Client: The target is a SpoIIAA-like protein from Pseudomonadota, with this sequence: MAITYSENDETKTVEFTVSGRVTRADYDKVVAPMQAFIDRHGKVKMIEIIESFDGFEPSVLWPGIKFDFQNIRHISHVAVVSDIGWISPVSKAAGAFLSTKLRTFEMSEVDQARAWVASA

The starting design is a 68-residue minibinder: SEEEERIMKKSLELFAQVEKADEEGNEEETERLMEELLKEAFKSPRVATKFFPLYYLLAVAQYRLLNQ

How does it sit on the target?

Consultant: Every structure and binding effect here is computed, not measured. Binder helices 1 and 2 gather around the target's W62, and helix 3 reaches its F97. The following loop hydrogen-bonds through its backbone to target D68, while helix 4 lies along a largely hydrophobic surface that includes target I50, F53, F56, W86 and V90. Each round compares a swap with the parent sequence, meaning the best design so far.

Client: Binder L57, near the start of helix 4, touches target I50, V80, I87 and S91. Imagine a version differing only by L57->P. How would its affinity compare?

Consultant: Predicted affinity is higher, so this becomes the parent sequence. Proline keeps only I50 and I87, but binder F15 and F51 gain target I65, and binder L58 gains I50. Proline often suits a helix's first turn, and its rigidity may help position the neighbouring residues.

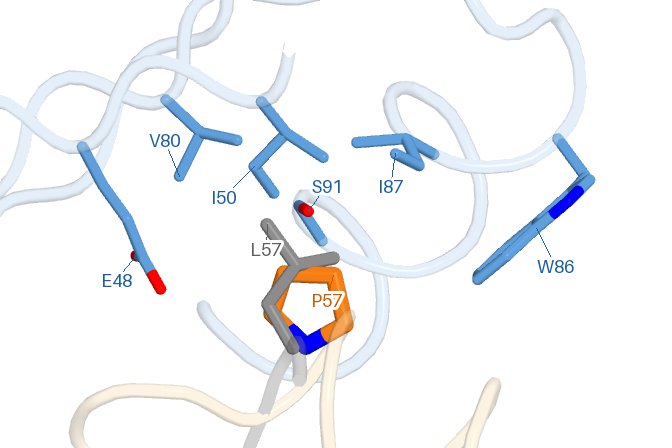
L57->P beside target I50, V80, I87 and S91, with the old side chain gray, the new one orange and target residues blue. Only one of the repeated predictions is pictured each time, with dashes for its possible hydrogen bonds; the text counts only contacts that most of the models share.

Client: Binder R46, in helix 3, rests against target F97. Does R46->A make the binder less effective?

Consultant: No, it is predicted to be about equally effective, and the parent sequence stays. Alanine still meets F97, which suggests that arginine's length and charge add little here.

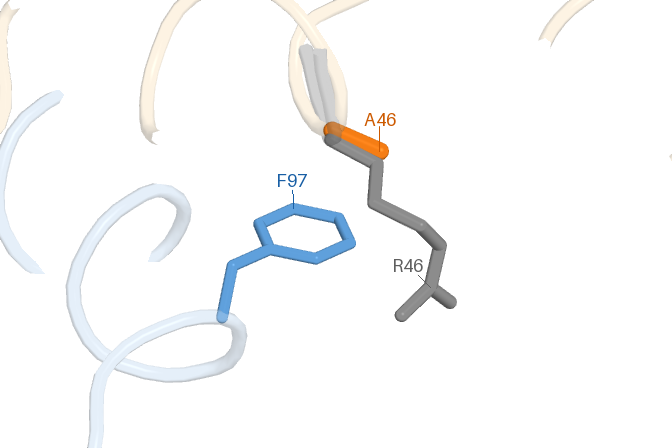
R46->A beside target F97.

Client: In binder helix 4, L58 contacts target I50, F53 and F56. Is L58->E likely to harm binding?

Consultant: No, it is predicted to help, and it is carried forward. Glutamate keeps F53 and F56, loses I50 and lies near target E48, where like charges should repel. Those contacts don't explain the gain. New ones elsewhere may contribute: binder T49, F51 and P57 now meet target A94, F69 and W86, respectively.

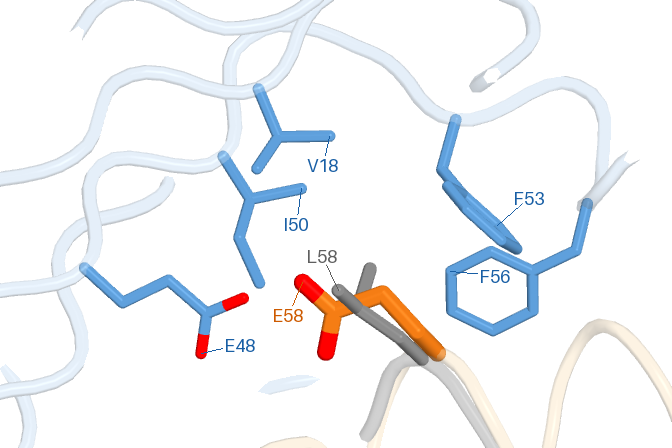
L58->E among target E48, I50, F53 and F56.

Client: Binder Q62, in helix 4, hydrogen-bonds to the backbone of target F56 and touches both F56 and L61. Does Q62->M improve binding, or is it a liability?

Consultant: It is a predicted liability, so glutamine stays. Methionine keeps both neighbours and adds target F53 and G55, but loses the hydrogen bond. The extra nonpolar contact apparently cannot replace that directional link.

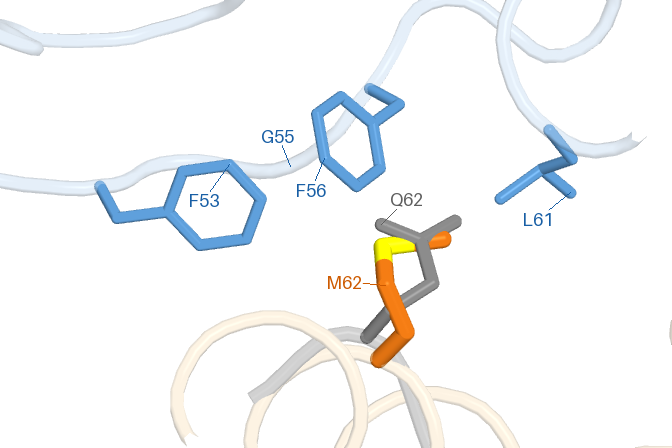
Q62->M with target F53, G55, F56 and L61.

Client: Binder K50, in helix 3, only grazes target F69. How would affinity compare with K50->Y as the sole change?

Consultant: Computed affinity is roughly unchanged, and the swap is not kept. Tyrosine settles against F69, but this aromatic pairing seems to bring no net benefit.

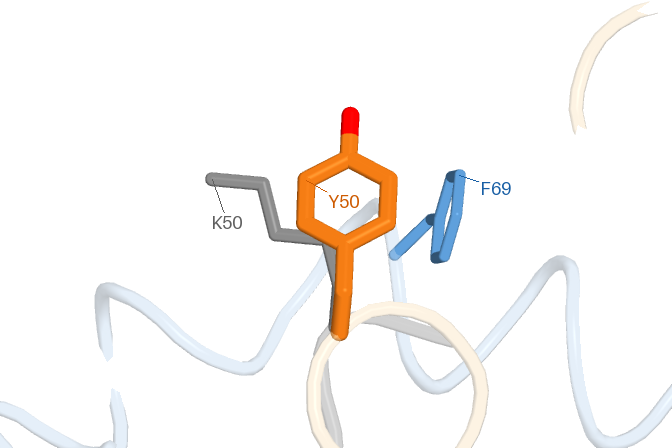
K50->Y beside target F69.

Client: Y56 opens binder helix 4, against target V90 and A94. Does Y56->I leave the binder less effective?

Consultant: Yes, less effective in the prediction, so tyrosine remains. Isoleucine holds A94 but loses V90, although binder P45 gains target F97. The long aromatic side chain probably spans this stretch of target helix better than a short, branched one.

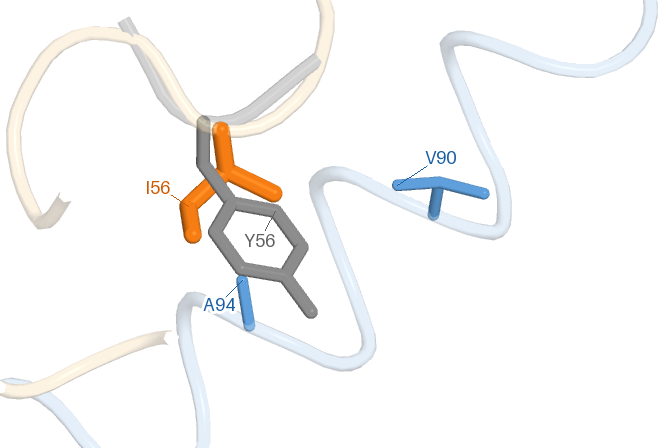
Y56->I with target V90 and A94.

Client: Binder L65, late in helix 4, just brushes target D54 and G55. Is L65->H likely to be harmful?

Consultant: Yes, it is expected to harm binding, and it is dropped. Histidine makes no lasting contact with the target. With so little contact to lose, the interface hardly explains this; leucine's stronger preference for helices may matter.

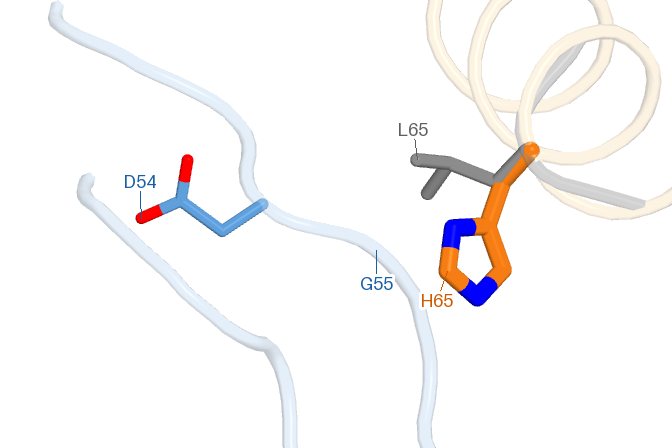
L65->H near target D54 and G55.

Client: Back at the start of helix 4, binder P57 now touches target I50, W86 and I87. Is P57->I an improvement or a liability?

Consultant: A large predicted liability, so proline stays. Isoleucine keeps those neighbours and adds target V90 and S91, and binder Y55 gains a backbone hydrogen bond to target D68. However, binder F15 and F51 both lose target F69. Since leucine also trails proline, backbone shape probably counts for more here than hydrophobic bulk.

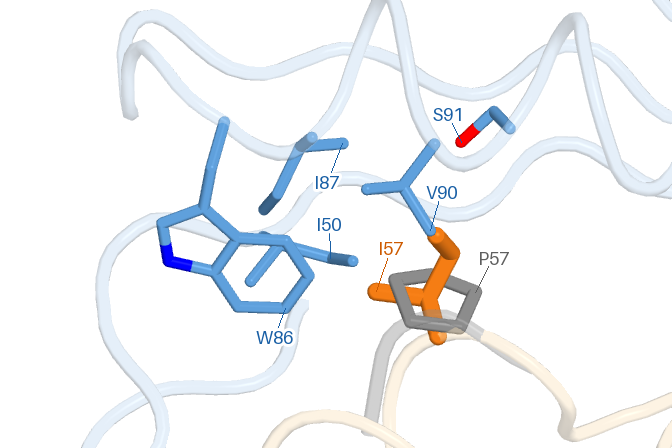
P57->I among target I50, W86, I87, V90 and S91.

Client: Binder P45, in helix 3, has only glancing contact with target F97. Picture the parent sequence with P45->M. Where does its affinity stand?

Consultant: Modelled affinity is comparable, and the parent sequence is unchanged. Methionine reaches target A93 and F97, but covering more of this patch appears to earn little.

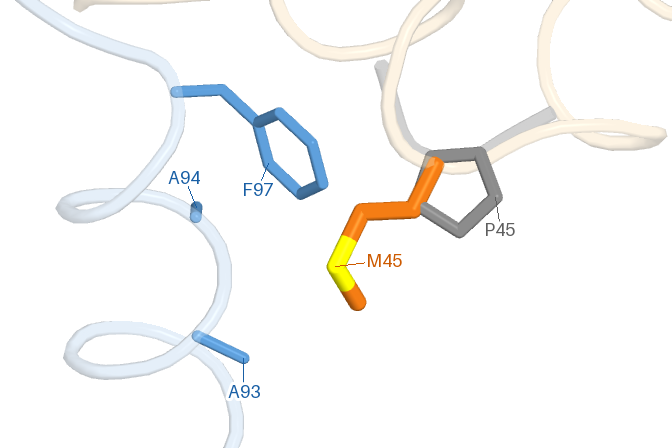
P45->M near target A93, A94 and F97.

Client: Binder Q62 still touches target F56 and L61 from helix 4, with its hydrogen bond to the F56 backbone. Does Q62->L make binding less effective?

Consultant: Yes, far less effective by prediction, and the swap is discarded. Leucine retains only L61. Binder F51 also loses target I65, though binder Y55 gains its backbone bond to target D68. Both nonpolar replacements forfeit glutamine's hydrogen bond, and leucine may fare worse because it loses F56 altogether.

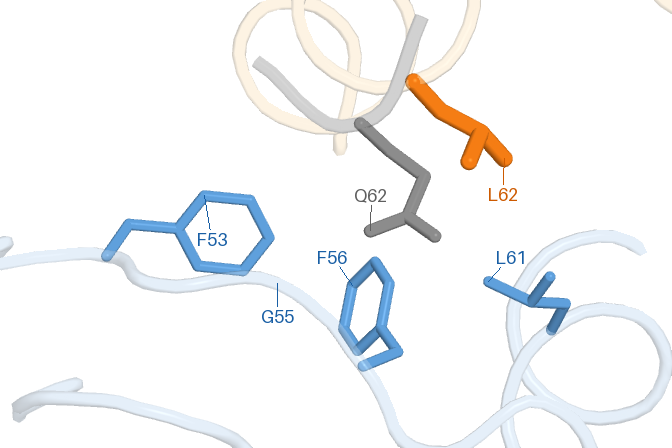
Q62->L with target F53, G55, F56 and L61.

Client: In binder helix 1, D22 lies against target W62 and hydrogen-bonds to it. Is D22->W likely to hurt?

Consultant: Yes, binding is predicted to suffer, so aspartate stays. Tryptophan touches target W62 and P63 without the hydrogen bond, and binder F51 and Y55 change contacts as in the previous round. A small acceptor probably suits W62, whose ring can donate a hydrogen bond, better than another bulky ring does.

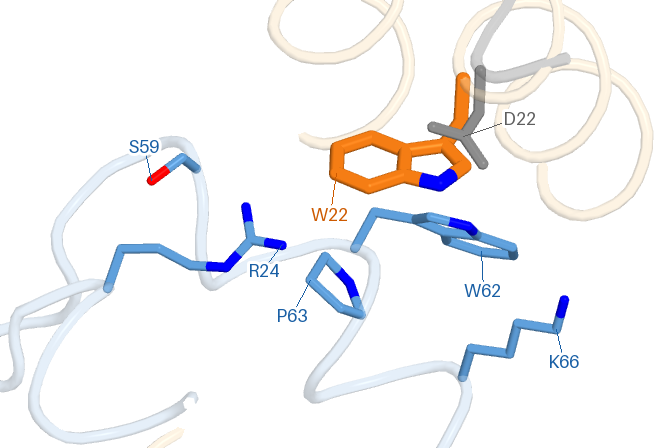
D22->W near target W62, P63 and K66.

Client: F52, in the binder's loop, leans on target I65. Does F52->Q help binding or hinder it?

Consultant: It hinders modelled binding and is not kept. Glutamine still reaches I65, but binder F51 loses it. Binder P45 gains target F97, and binder Y55 bonds to target D68. Even so, a polar amide is probably a poorer partner than a phenyl ring for the hydrocarbon side chain of I65.

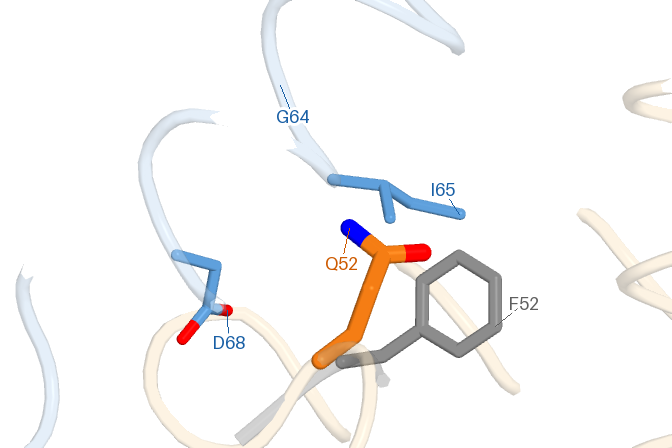
F52->Q beside target G64, I65 and D68.

Client: Binder M34, in helix 2, contacts target L61, W62 and I65. Suppose only M34->S changes. How does affinity compare?

Consultant: Predicted affinity is far higher, making this the new parent sequence. Serine keeps only L61, which binder E35 now touches too. Binder Y55 gains its backbone bond to target D68 and binder F51 loses I65, but both changes also accompany unfavorable swaps. Removing bulk may let helix 2 settle more comfortably, though the contacts don't account for so large a gain.

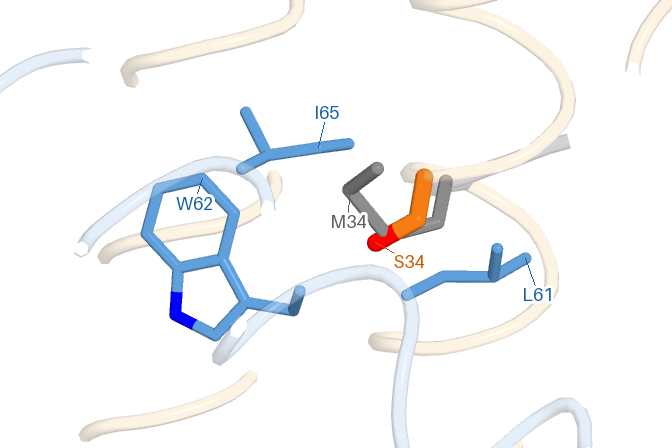
M34->S with target L61, W62 and I65.

Client: Binder V18, in helix 1, also touches target W62. Does V18->A render the binder less effective?

Consultant: No, the prediction has it about as effective, and valine stays. Alanine maintains the contact, and binder S34 now reaches W62 as well, perhaps making up for the smaller side chain.

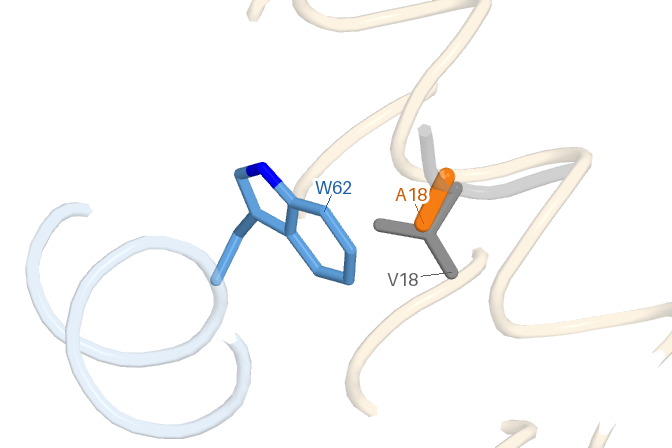
V18->A beside target W62.

Client: In the same binder helix, F15 meets target W62, I65 and F69. Is F15->L likely to damage binding?

Consultant: Yes, the computed effect is harmful, so phenylalanine remains. Leucine holds only W62. Binder L54 also loses its backbone hydrogen bond to target D68, while gaining target F67. The larger ring seems to bridge a hydrophobic patch that leucine cannot span.

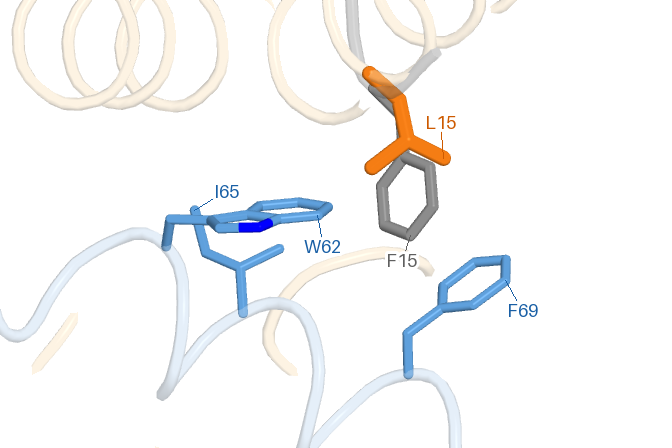
F15->L with target W62, I65 and F69.

Client: Binder R64, in helix 4, lies against target W86. Is R64->H a benefit or a liability?

Consultant: Neither; it is predicted to be neutral, and arginine stays. Histidine has no persistent target contact, while binder L54 picks up target M46. Arginine's contact with W86 therefore looks dispensable.

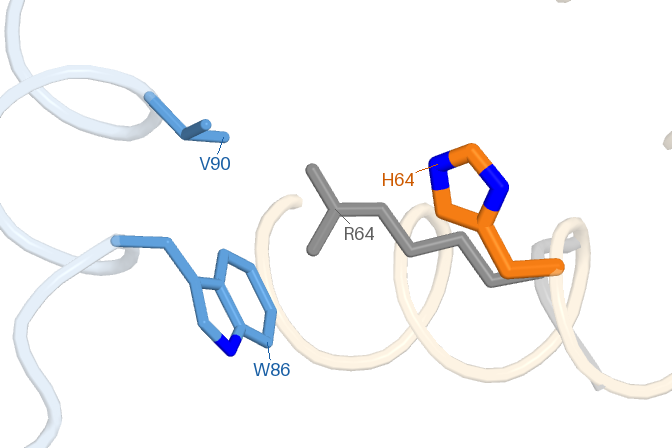
R64->H near target W86 and V90.

Client: Y55, in the binder's loop, touches target M46 and E48 and hydrogen-bonds through its backbone to target D68. Imagine Y55->W alone. How would affinity compare?

Consultant: Expected affinity is about the same, so the parent sequence stands. Tryptophan keeps the backbone bond but meets target I3, F16, V18 and F56 instead, while binder L54 gains target M46 and F67. The two rings may offer different contacts of similar worth.

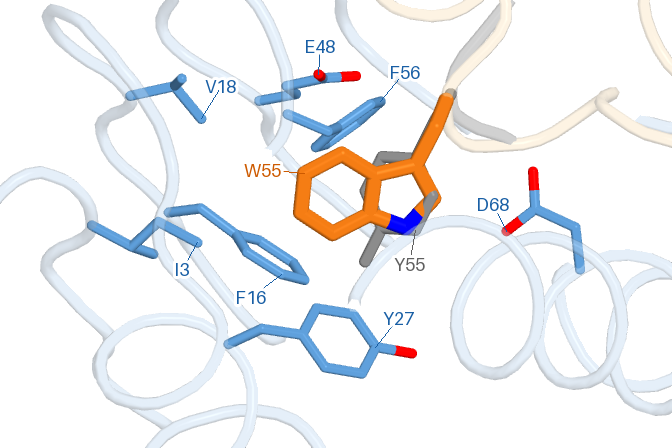
Y55->W among target I3, F16, V18, E48, F56 and D68.

Client: Which design is best overall?

Consultant: The one carrying L57->P, L58->E and M34->S: SEEEERIMKKSLELFAQVEKADEEGNEEETERLSEELLKEAFKSPRVATKFFPLYYPEAVAQYRLLNQ

It is predicted to bind far better than the starting design, and its interface is modelled with confidence.

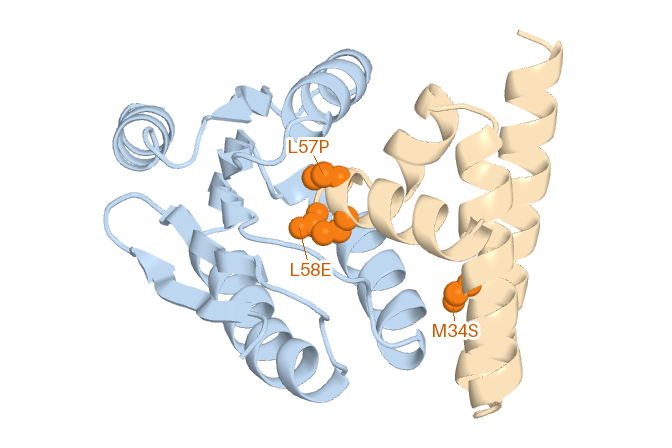
The whole final complex, with the target pale blue, the binder pale orange and the side chains from L57->P, L58->E and M34->S as orange spheres.

Client: So what does this target want from a binder?

Consultant: The predictions favor proline over leucine or isoleucine at binder position 57, and small serine over methionine at 34, facing target L61. They also prefer glutamate to leucine at 58, although the reason is unclear given nearby target E48.

They favor aromatic rings on the hydrophobic patches: binder F15 across target W62, I65 and F69, binder F52 on target I65, and binder Y56 over target V90 and A94. Hydrogen-bonding side chains are preferred at binder D22 and Q62, serving target W62 and the F56 backbone. The best design also ties its loop backbone to target D68 and keeps leucine at 65, where histidine does worse.

The swaps tried at binder positions 18, 45, 46, 50, 55 and 64 change predicted binding little, so those sites look more forgiving. What the predictions discourage is replacing the rings at 15, 52 and 56 with smaller side chains, or trading the hydrogen bonds at 22 and 62 for hydrophobic bulk, even when the replacement touches more of the target.